Engineer: The target is a Bet v I/Major latex protein domain-containing protein from Pentapetalae, possibly just one domain of it: MVSGQVSHELEVAAPAAKVWEIYGTLQLPKLVEENLTTILEKIEVVEGEGGVGTVLNLHFVPGVFKFKSYKEKYTKVDDEKLVKEAEVVEGGYLDFGFTLYRTRFEIIEKKDDESAAAASSIIKSTIEYEVKDDEYSAQNLSLVSIDPLAAIALLAQNQLTNNNTN

The starting design is a 73-residue minibinder: QKILLISIPKKDEETDELYFIPGLVIDPSLEDLEKYKEEVKEKYGDNEKYKESMKVFSRDMEKYLEEVKKLLQ

The predicted pose of the binder on its target:
Amino acid sequence: MVSGQVSHELEVAAPAAKVWEIYGTLQLPKLVEENLTTILEKIEVVEGEGGVGTVLNLHFVPGVFKFKSYKEKYTKVDDEKLVKEAEVVEGGYLDFGFTLYRTRFEIIEKKDDESAAAASSIIKSTIEYEVKDDEYSAQNLSLVSIDPLAAIALLAQNQLTNNNTN
Amino acid sequence: QKILLISIPKKDEETDELYFIPGLVIDPSLEDLEKYKEEVKEKYGDNEKYKESMKVFSRDMEKYLEEVKKLLQ
Repeated sequence: MVSGQVSHELEVAAPAAKVWEIYGTLQLPKLVEENLTTILEKIEVVEGEGGVGTVLNLHFVPGVFKFKSYKEKYTKVDDEKLVKEAEVVEGGYLDFGFTLYRTRFEIIEKKDDESAAAASSIIKSTIEYEVKDDEYSAQNLSLVSIDPLAAIALLAQNQLTNNNTN
Repeated sequence: QKILLISIPKKDEETDELYFIPGLVIDPSLEDLEKYKEEVKEKYGDNEKYKESMKVFSRDMEKYLEEVKKLLQ
């Protein structure tokens, strides 16, 4: 087994509670579906209402990636610690030698320093993965990219801050 | 900020086929996307092996350019 993780952090000029209203609910997949249309056709809620056990089926634009869809399940939604985890449970990365593909979102409140303008927070997005040791599976590590999660964080930042500028 | 995910070509070392992964572009310009399109075409466009992948890539690049044009209005 080869394992690893990649992460991205973005500071957002918004309180952690406001960020969590997006990330801790089904507002997050809605934001993704509506804005990442160059790579996604739709995101289907197969089961659940946003809590632990919720299953999503992500359908990708044909021809863009090696896989056409995958299902992920929410394995943690902690409204006190502001942490959400999801794991791929069917298709996608699991068809290419991955034995684990887990996404973690953490919303970290930053106490205001000397500035009284607004609270800020950090969106930390992590992909944790495990891949079989064989040569073919190992080369598929190239399918791991933090860029979609970084894009999601920027979209959330836009929604929470740029709507107030005009 | 304007957010766009574009296709990044990768070569599968075992099959020698092209596939794509998402790449993030922040505040894309038409000039930068046209330049990117030409760079990918220069690298892979003359190889008959990649003909179908390059058709998909070219189609998708035109869609990205159209989206950027809409955002500039």

How does it sit?

Analyst: Every structure and outcome here is computed, not measured. The binder's strands lay I3, L5, P22, L24 and I26 against a largely nonpolar target surface including I39, F65, P148, A151 and L154. Binder residues 12 to 19 meet the target's K66 and Y136 to L143, while the binder's second helix touches target T38 and G63.

Engineer: Take D12I, E14K and L24R. D12 pairs with target K66 and hydrogen-bonds to Q139, E14 touches target Y136, and L24 covers target D147, A150 and A151. Which way does predicted binding move?

Analyst: Downward, so the starting design remains the parent. K14 and R24 form salt bridges with target E135 and D147, but I12 merely rests on Q139, and R24 leaves A151. Lost hydrogen bonding and nonpolar cover may outweigh the new charge pairs.

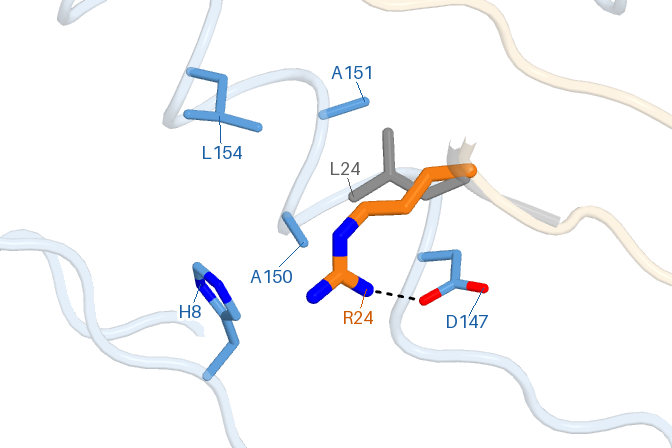
L24R near target D147, A150 and A151, with the old side chain gray, the new one orange and target residues blue. These views use one predicted model apiece and draw its polar contacts as dashes; the text counts only contacts that most of the models share.

Engineer: Next come Y19F, L24I and V56L. Y19 lies on target K66 and L143 and hydrogen-bonds to S142; L24 covers the same patch, and V56 touches target G63. Is modelled binding diminished?

Analyst: Yes, diminished. I24 keeps leucine's contacts, but F19 lacks the hydroxyl for S142, and L56 only grazes G63. Either loss could be responsible.

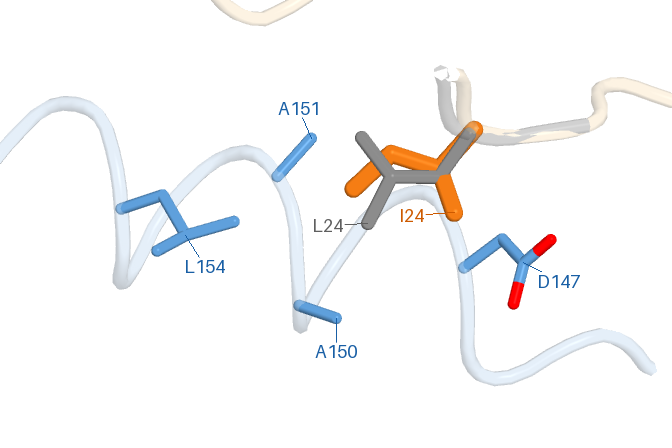
L24I beside target D147, A150, A151 and L154.

Engineer: What about I3V, E14K and D60N? I3 sits on target A151, L154 and L155, E14 touches target Y136, and D60 brushes target V64. Is this a poorer predicted binder than the parent?

Analyst: No, a better one, and it becomes the parent. V3 gives up L155, N60 still only brushes V64, and K14 touches both Y136 and E135. Lysine plausibly suits that acidic neighbor, though no mutation is isolated.

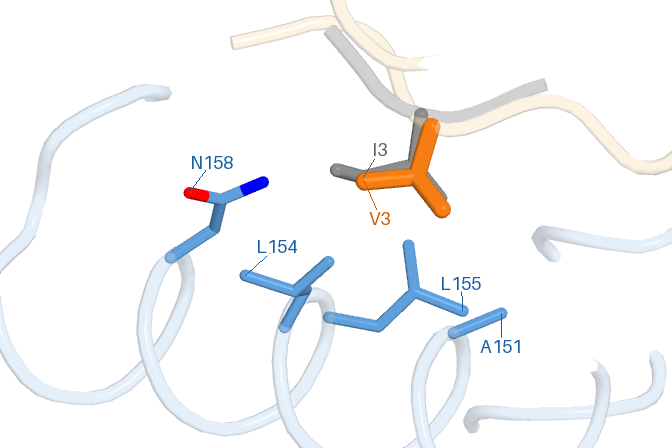
I3V beside target A151, L154 and L155.

Engineer: Now L5K and Y64D. L5 nestles among target L36, I39, P148 and A151, and Y64 rests on target T38. Where does computed binding go?

Analyst: Sharply downward, with no reliable bound arrangement. Putting a charge into L5's greasy pocket is a likely cause, though losing the tyrosine may contribute.

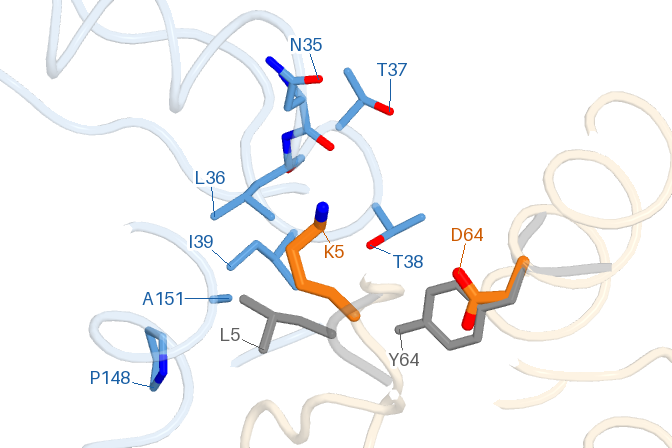
L5K and Y64D laid onto the parent's pose, near target L36, T38, I39 and P148.

Engineer: Consider Y19K and L24M. Y19 contacts target K66, S142 and L143, while L24 spans target D147 to L154. Do they diminish predicted binding?

Analyst: Yes, greatly, and the binder's placement is uncertain. K19 would bring a positive charge beside K66 and remove the ring from L143, which may matter more than the methionine.

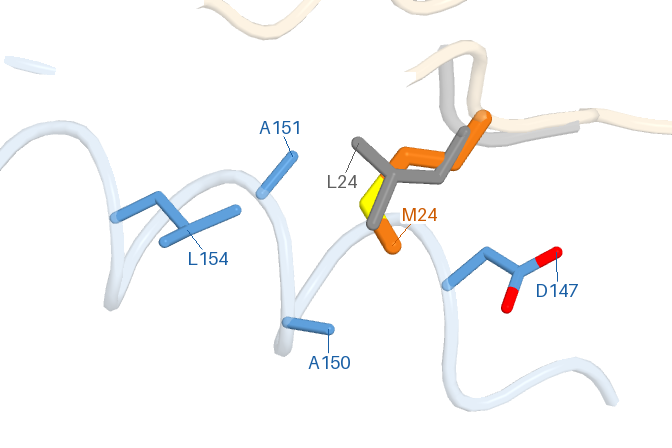
L24M with target D147, A150, A151 and L154.

Engineer: Then D12N, K55E and M61F. D12 pairs with target K66 and hydrogen-bonds to Y136 and Q139; the other two make no lasting contact. Should we expect a poorer binder?

Analyst: No, a better one, which is the new parent. N12 hydrogen-bonds to Q139, and the binder's E17 takes over the K66 salt bridge. Binder I21 and P22 gain target F65 and I39. E55 and F61 stay off the target, so neutralizing position 12 may help, but indirect helix effects remain possible.

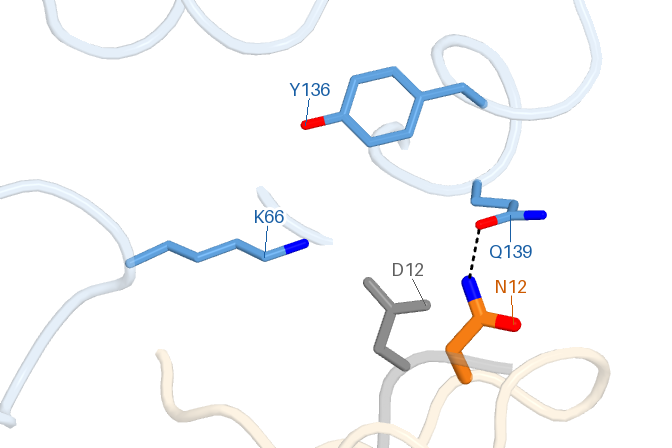
D12N near target K66, Y136 and Q139.

Engineer: How does predicted binding respond to N12D and I21S? N12 bonds to target Q139, and I21 lies on target F65 and L143.

Analyst: It falls steeply. D12 hardly reaches Q139, S21 only grazes target S145, and E17 loses K66. Serine probably leaves the nonpolar patch uncovered, while aspartate may disturb the charge pairing.

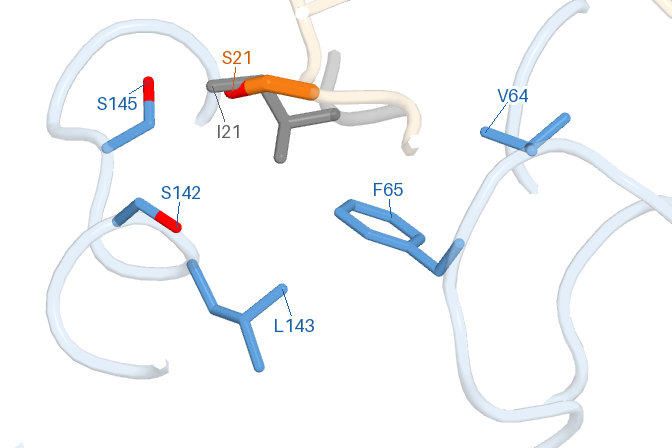
I21S near target F65, L143 and S145.

Engineer: Next, S7R, E17T and F20Y. S7 and F20 skim the target loop around G63 and V64, and E17 pairs with target K66. Is computed binding diminished?

Analyst: Yes, severely, and no dependable pose emerges. Threonine cannot keep the salt bridge, and arginine may crowd the loop, but their shares are unclear.

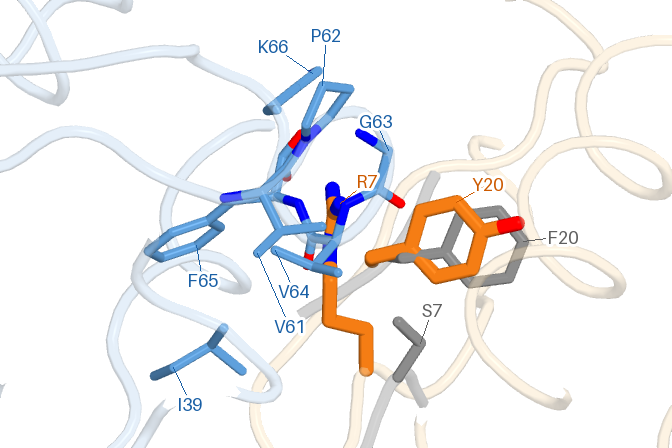
F20Y and S7R laid onto the parent's pose, beside the target loop from V61 to K66.

Engineer: Take L5F and Y19D. L5 fills the pocket by target L36 and I39, and Y19 contacts target K66, S142 and L143. Is this a poorer modelled binder?

Analyst: Yes, far poorer. F5 keeps the pocket contacts. D19 pairs with K66 but abandons S142 and L143, and E17 loses its own pairing. A new salt bridge seemingly cannot replace the tyrosine, although F5's bulk could also hurt.

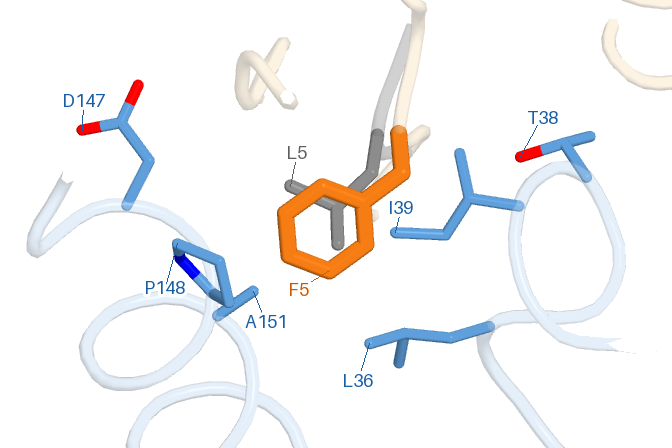
L5F among target L36, I39, P148 and A151.

Engineer: Now L5I, S7T and L24V. The leucines sit on either side of target A151, and S7 skims target V64. In what direction is binding expected to move?

Analyst: Far downward. T7 settles on V64, but I5 loses target L36 and P148, and V24 loses A150 and the backbone hydrogen bond to D147. Binder I21 also leaves F65 and L143. Side chains branching close to the backbone may fit here less well than leucine.

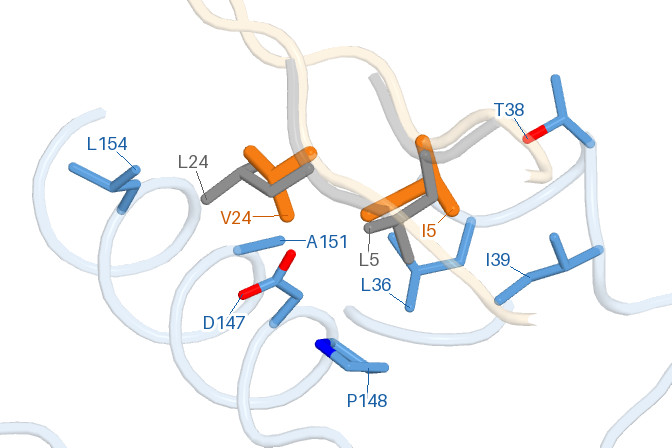
L5I and L24V near target L36, I39, D147 and A151.

Engineer: K11Y comes alone, and K11 has no regular target contact. Does predicted binding diminish?

Analyst: No, it is enhanced, and this design becomes the parent. Y11 has no regular contact either, and binder P22 loses target P148, so the contacts don't explain the gain.

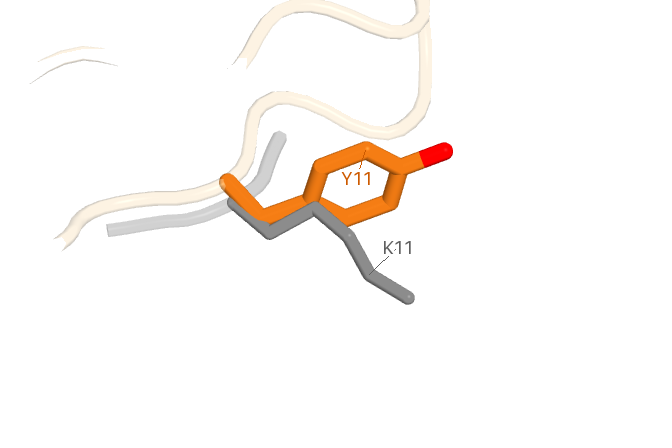
K11Y, with no target residue close enough to draw.

Engineer: Consider N12D, K14E and N60Y. N12 touches target Q139, K14 pairs with target E135, and N60 hydrogen-bonds to target P62's backbone. Is the predicted binder poorer?

Analyst: Yes, much poorer. D12 takes K66 from E17, E14 touches Y136 without pairing with E135, and Y60 trades its hydrogen bond for contact with target V61. Those lost polar links may all contribute.

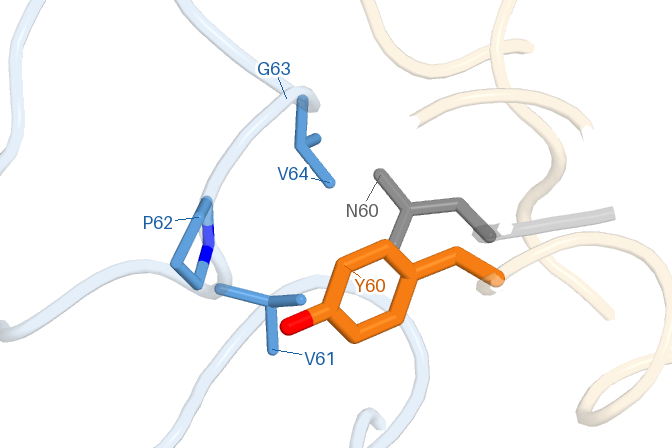
N60Y beside target V61, P62, G63 and V64.

Engineer: What about Q1K and N12H? Q1 makes a backbone hydrogen bond to target N158, and N12 rests on target Q139. Which way does modelled binding go?

Analyst: Upward, giving a new parent. K1 keeps that bond. H12 lies against Y136 and Q139 and hydrogen-bonds to Q139, N140 and Y136's backbone, while binder E13 gains a backbone bond to Q139. Histidine's polar ring, able both to pack and to bond, is the likelier contributor.

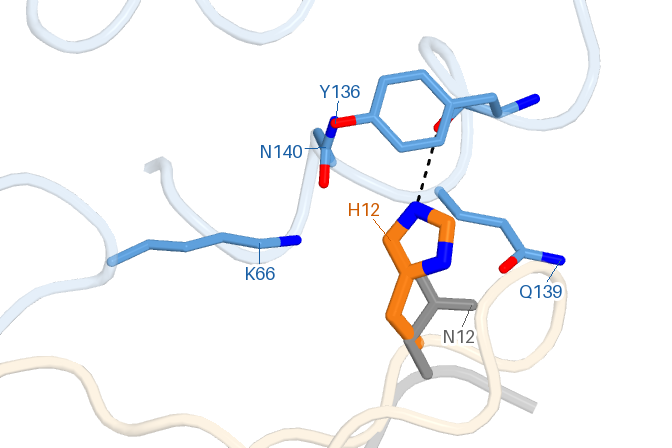
N12H among target Y136, Q139 and N140.

Engineer: E17R changes only the glutamate paired with target K66. Is expected binding diminished?

Analyst: Yes, greatly. R17 finds no stable partner, and binder H12, E13 and T15 lose links to Y136 or Q139. Replacing attraction with repulsion probably unsettles this whole region.

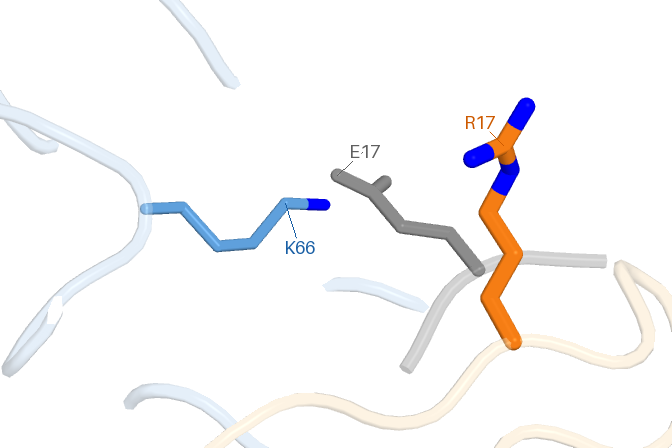
E17R near target K66.

Engineer: Next are H12D, K14D and V56A. H12 bonds around target Q139, K14 pairs with target E135, and V56 touches target G63. Is this a poorer computed binder?

Analyst: Yes, poorer. D12 pairs with K66 but loses histidine's network, D14 faces the like-charged E135, and A56 scarcely reaches G63. Acids seem ill suited to positions 12 and 14.

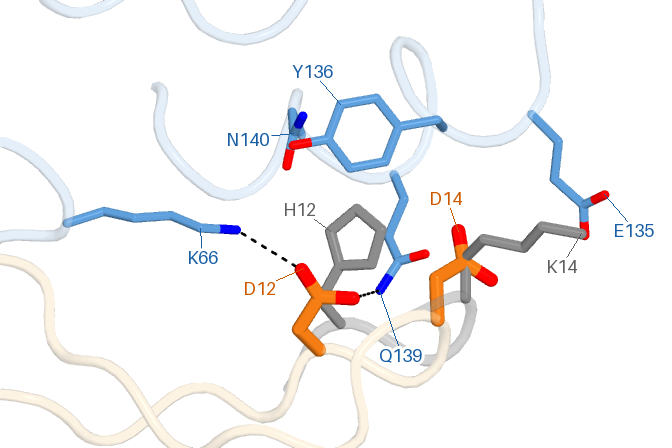
H12D and K14D near target K66, E135, Y136 and Q139.

Engineer: Now V3A, H12M and E67A. V3 touches target A151, L154 and L155, H12 bonds around target Q139, and E67 rests on target T38. Where does predicted binding move?

Analyst: Downward. A3 loses L155, A67 almost leaves T38, and M12 touches Q139 without hydrogen bonds. As with isoleucine, packing alone appears insufficient at position 12, though the alanines may also cost something.

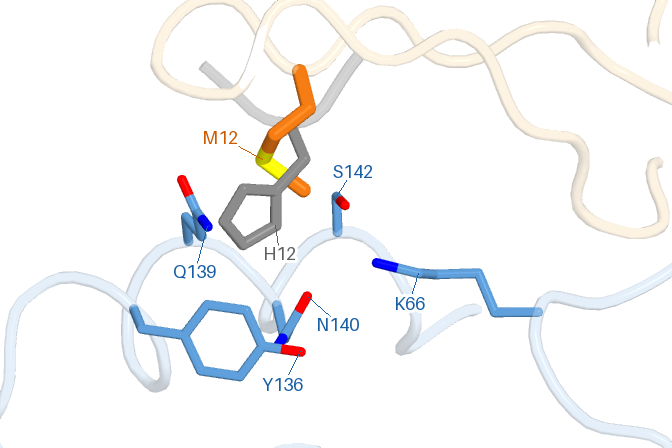
H12M near target Y136, Q139 and N140.

Engineer: Take Y64K and E67P, where both old residues rest on target T38. Is modelled binding diminished?

Analyst: Yes, heavily. K64 still touches T38 and adds target V61, but P67 loses contact. Proline may distort the binder's helix, and lysine may be a poor substitute for the ring.

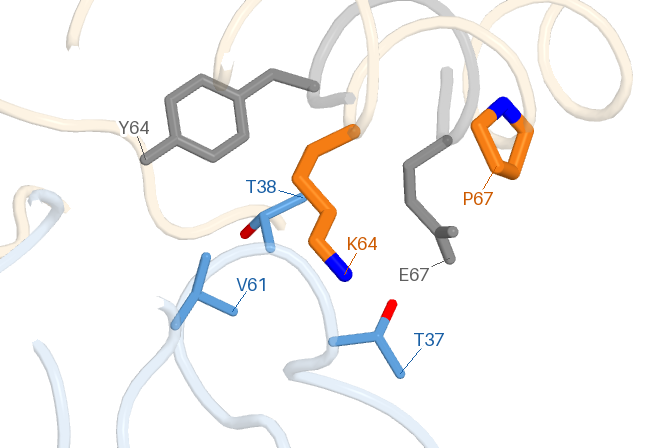
Y64K and E67P near target T37, T38 and V61, with the parent laid onto the new pose.

Engineer: With F20W, the old ring only skims target G63 to K66. Is the predicted binder poorer?

Analyst: No, about equivalent, so the parent stays. W20 skims the same loop, suggesting the extra bulk has little to grip.

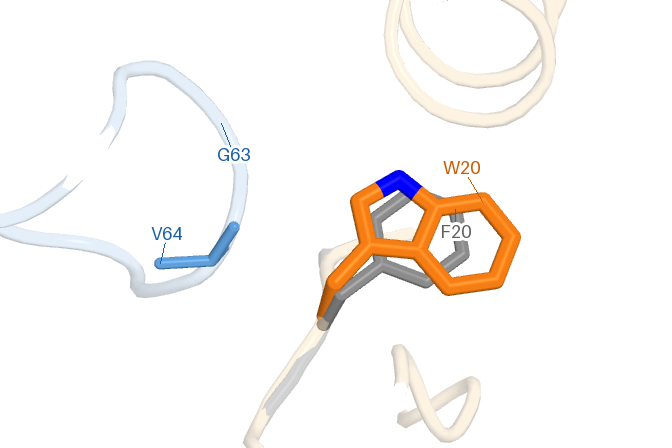
F20W beside target G63 and V64.

Engineer: Which design is best overall?

Analyst: The one carrying Q1K, I3V, K11Y, D12H, E14K, K55E, D60N and M61F. It is predicted to bind far better than the start, with a confidently modelled interface: KKVLLISIPKYHEKTDELYFIPGLVIDPSLEDLEKYKEEVKEKYGDNEKYKESMEVFSRNFEKYLEEVKKLLQ

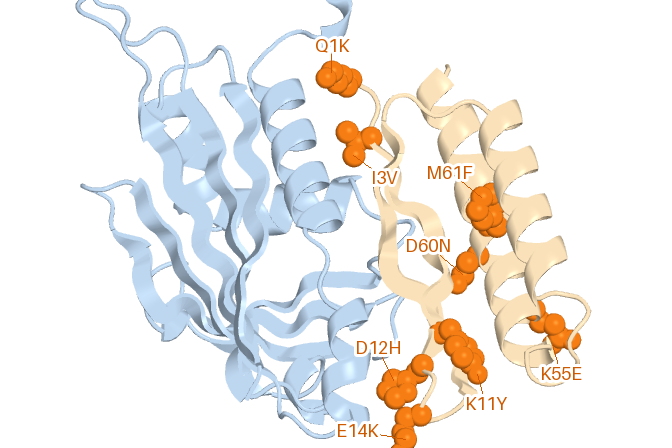
The final complex, with the target pale blue, the binder pale orange and side chains differing from the start as orange spheres.

Engineer: What does this target want from a binder?

Analyst: The predictions favor nonpolar strand residues: V3, L5 and L24 around target A151, I21 on target F65 and L143, and I26 on target L154. At position 19 they favor tyrosine, which covers target L143 and bonds to S142. The polar side prefers histidine at 12 for target Y136, Q139 and N140, lysine at 14 for target E135, and glutamate at 17 for target K66. On the helix, they favor keeping V56, N60, Y64 and E67 against the target's loops. Tyrosine at 11 helps for unexplained reasons.

They disfavor a positive charge at 17 most clearly. From mutations made in groups, they also argue against acids at 12 or 14, purely nonpolar side chains at 12, charges at 5 or 19, replacing the leucines at 5 and 24, serine at 21 and proline at 67.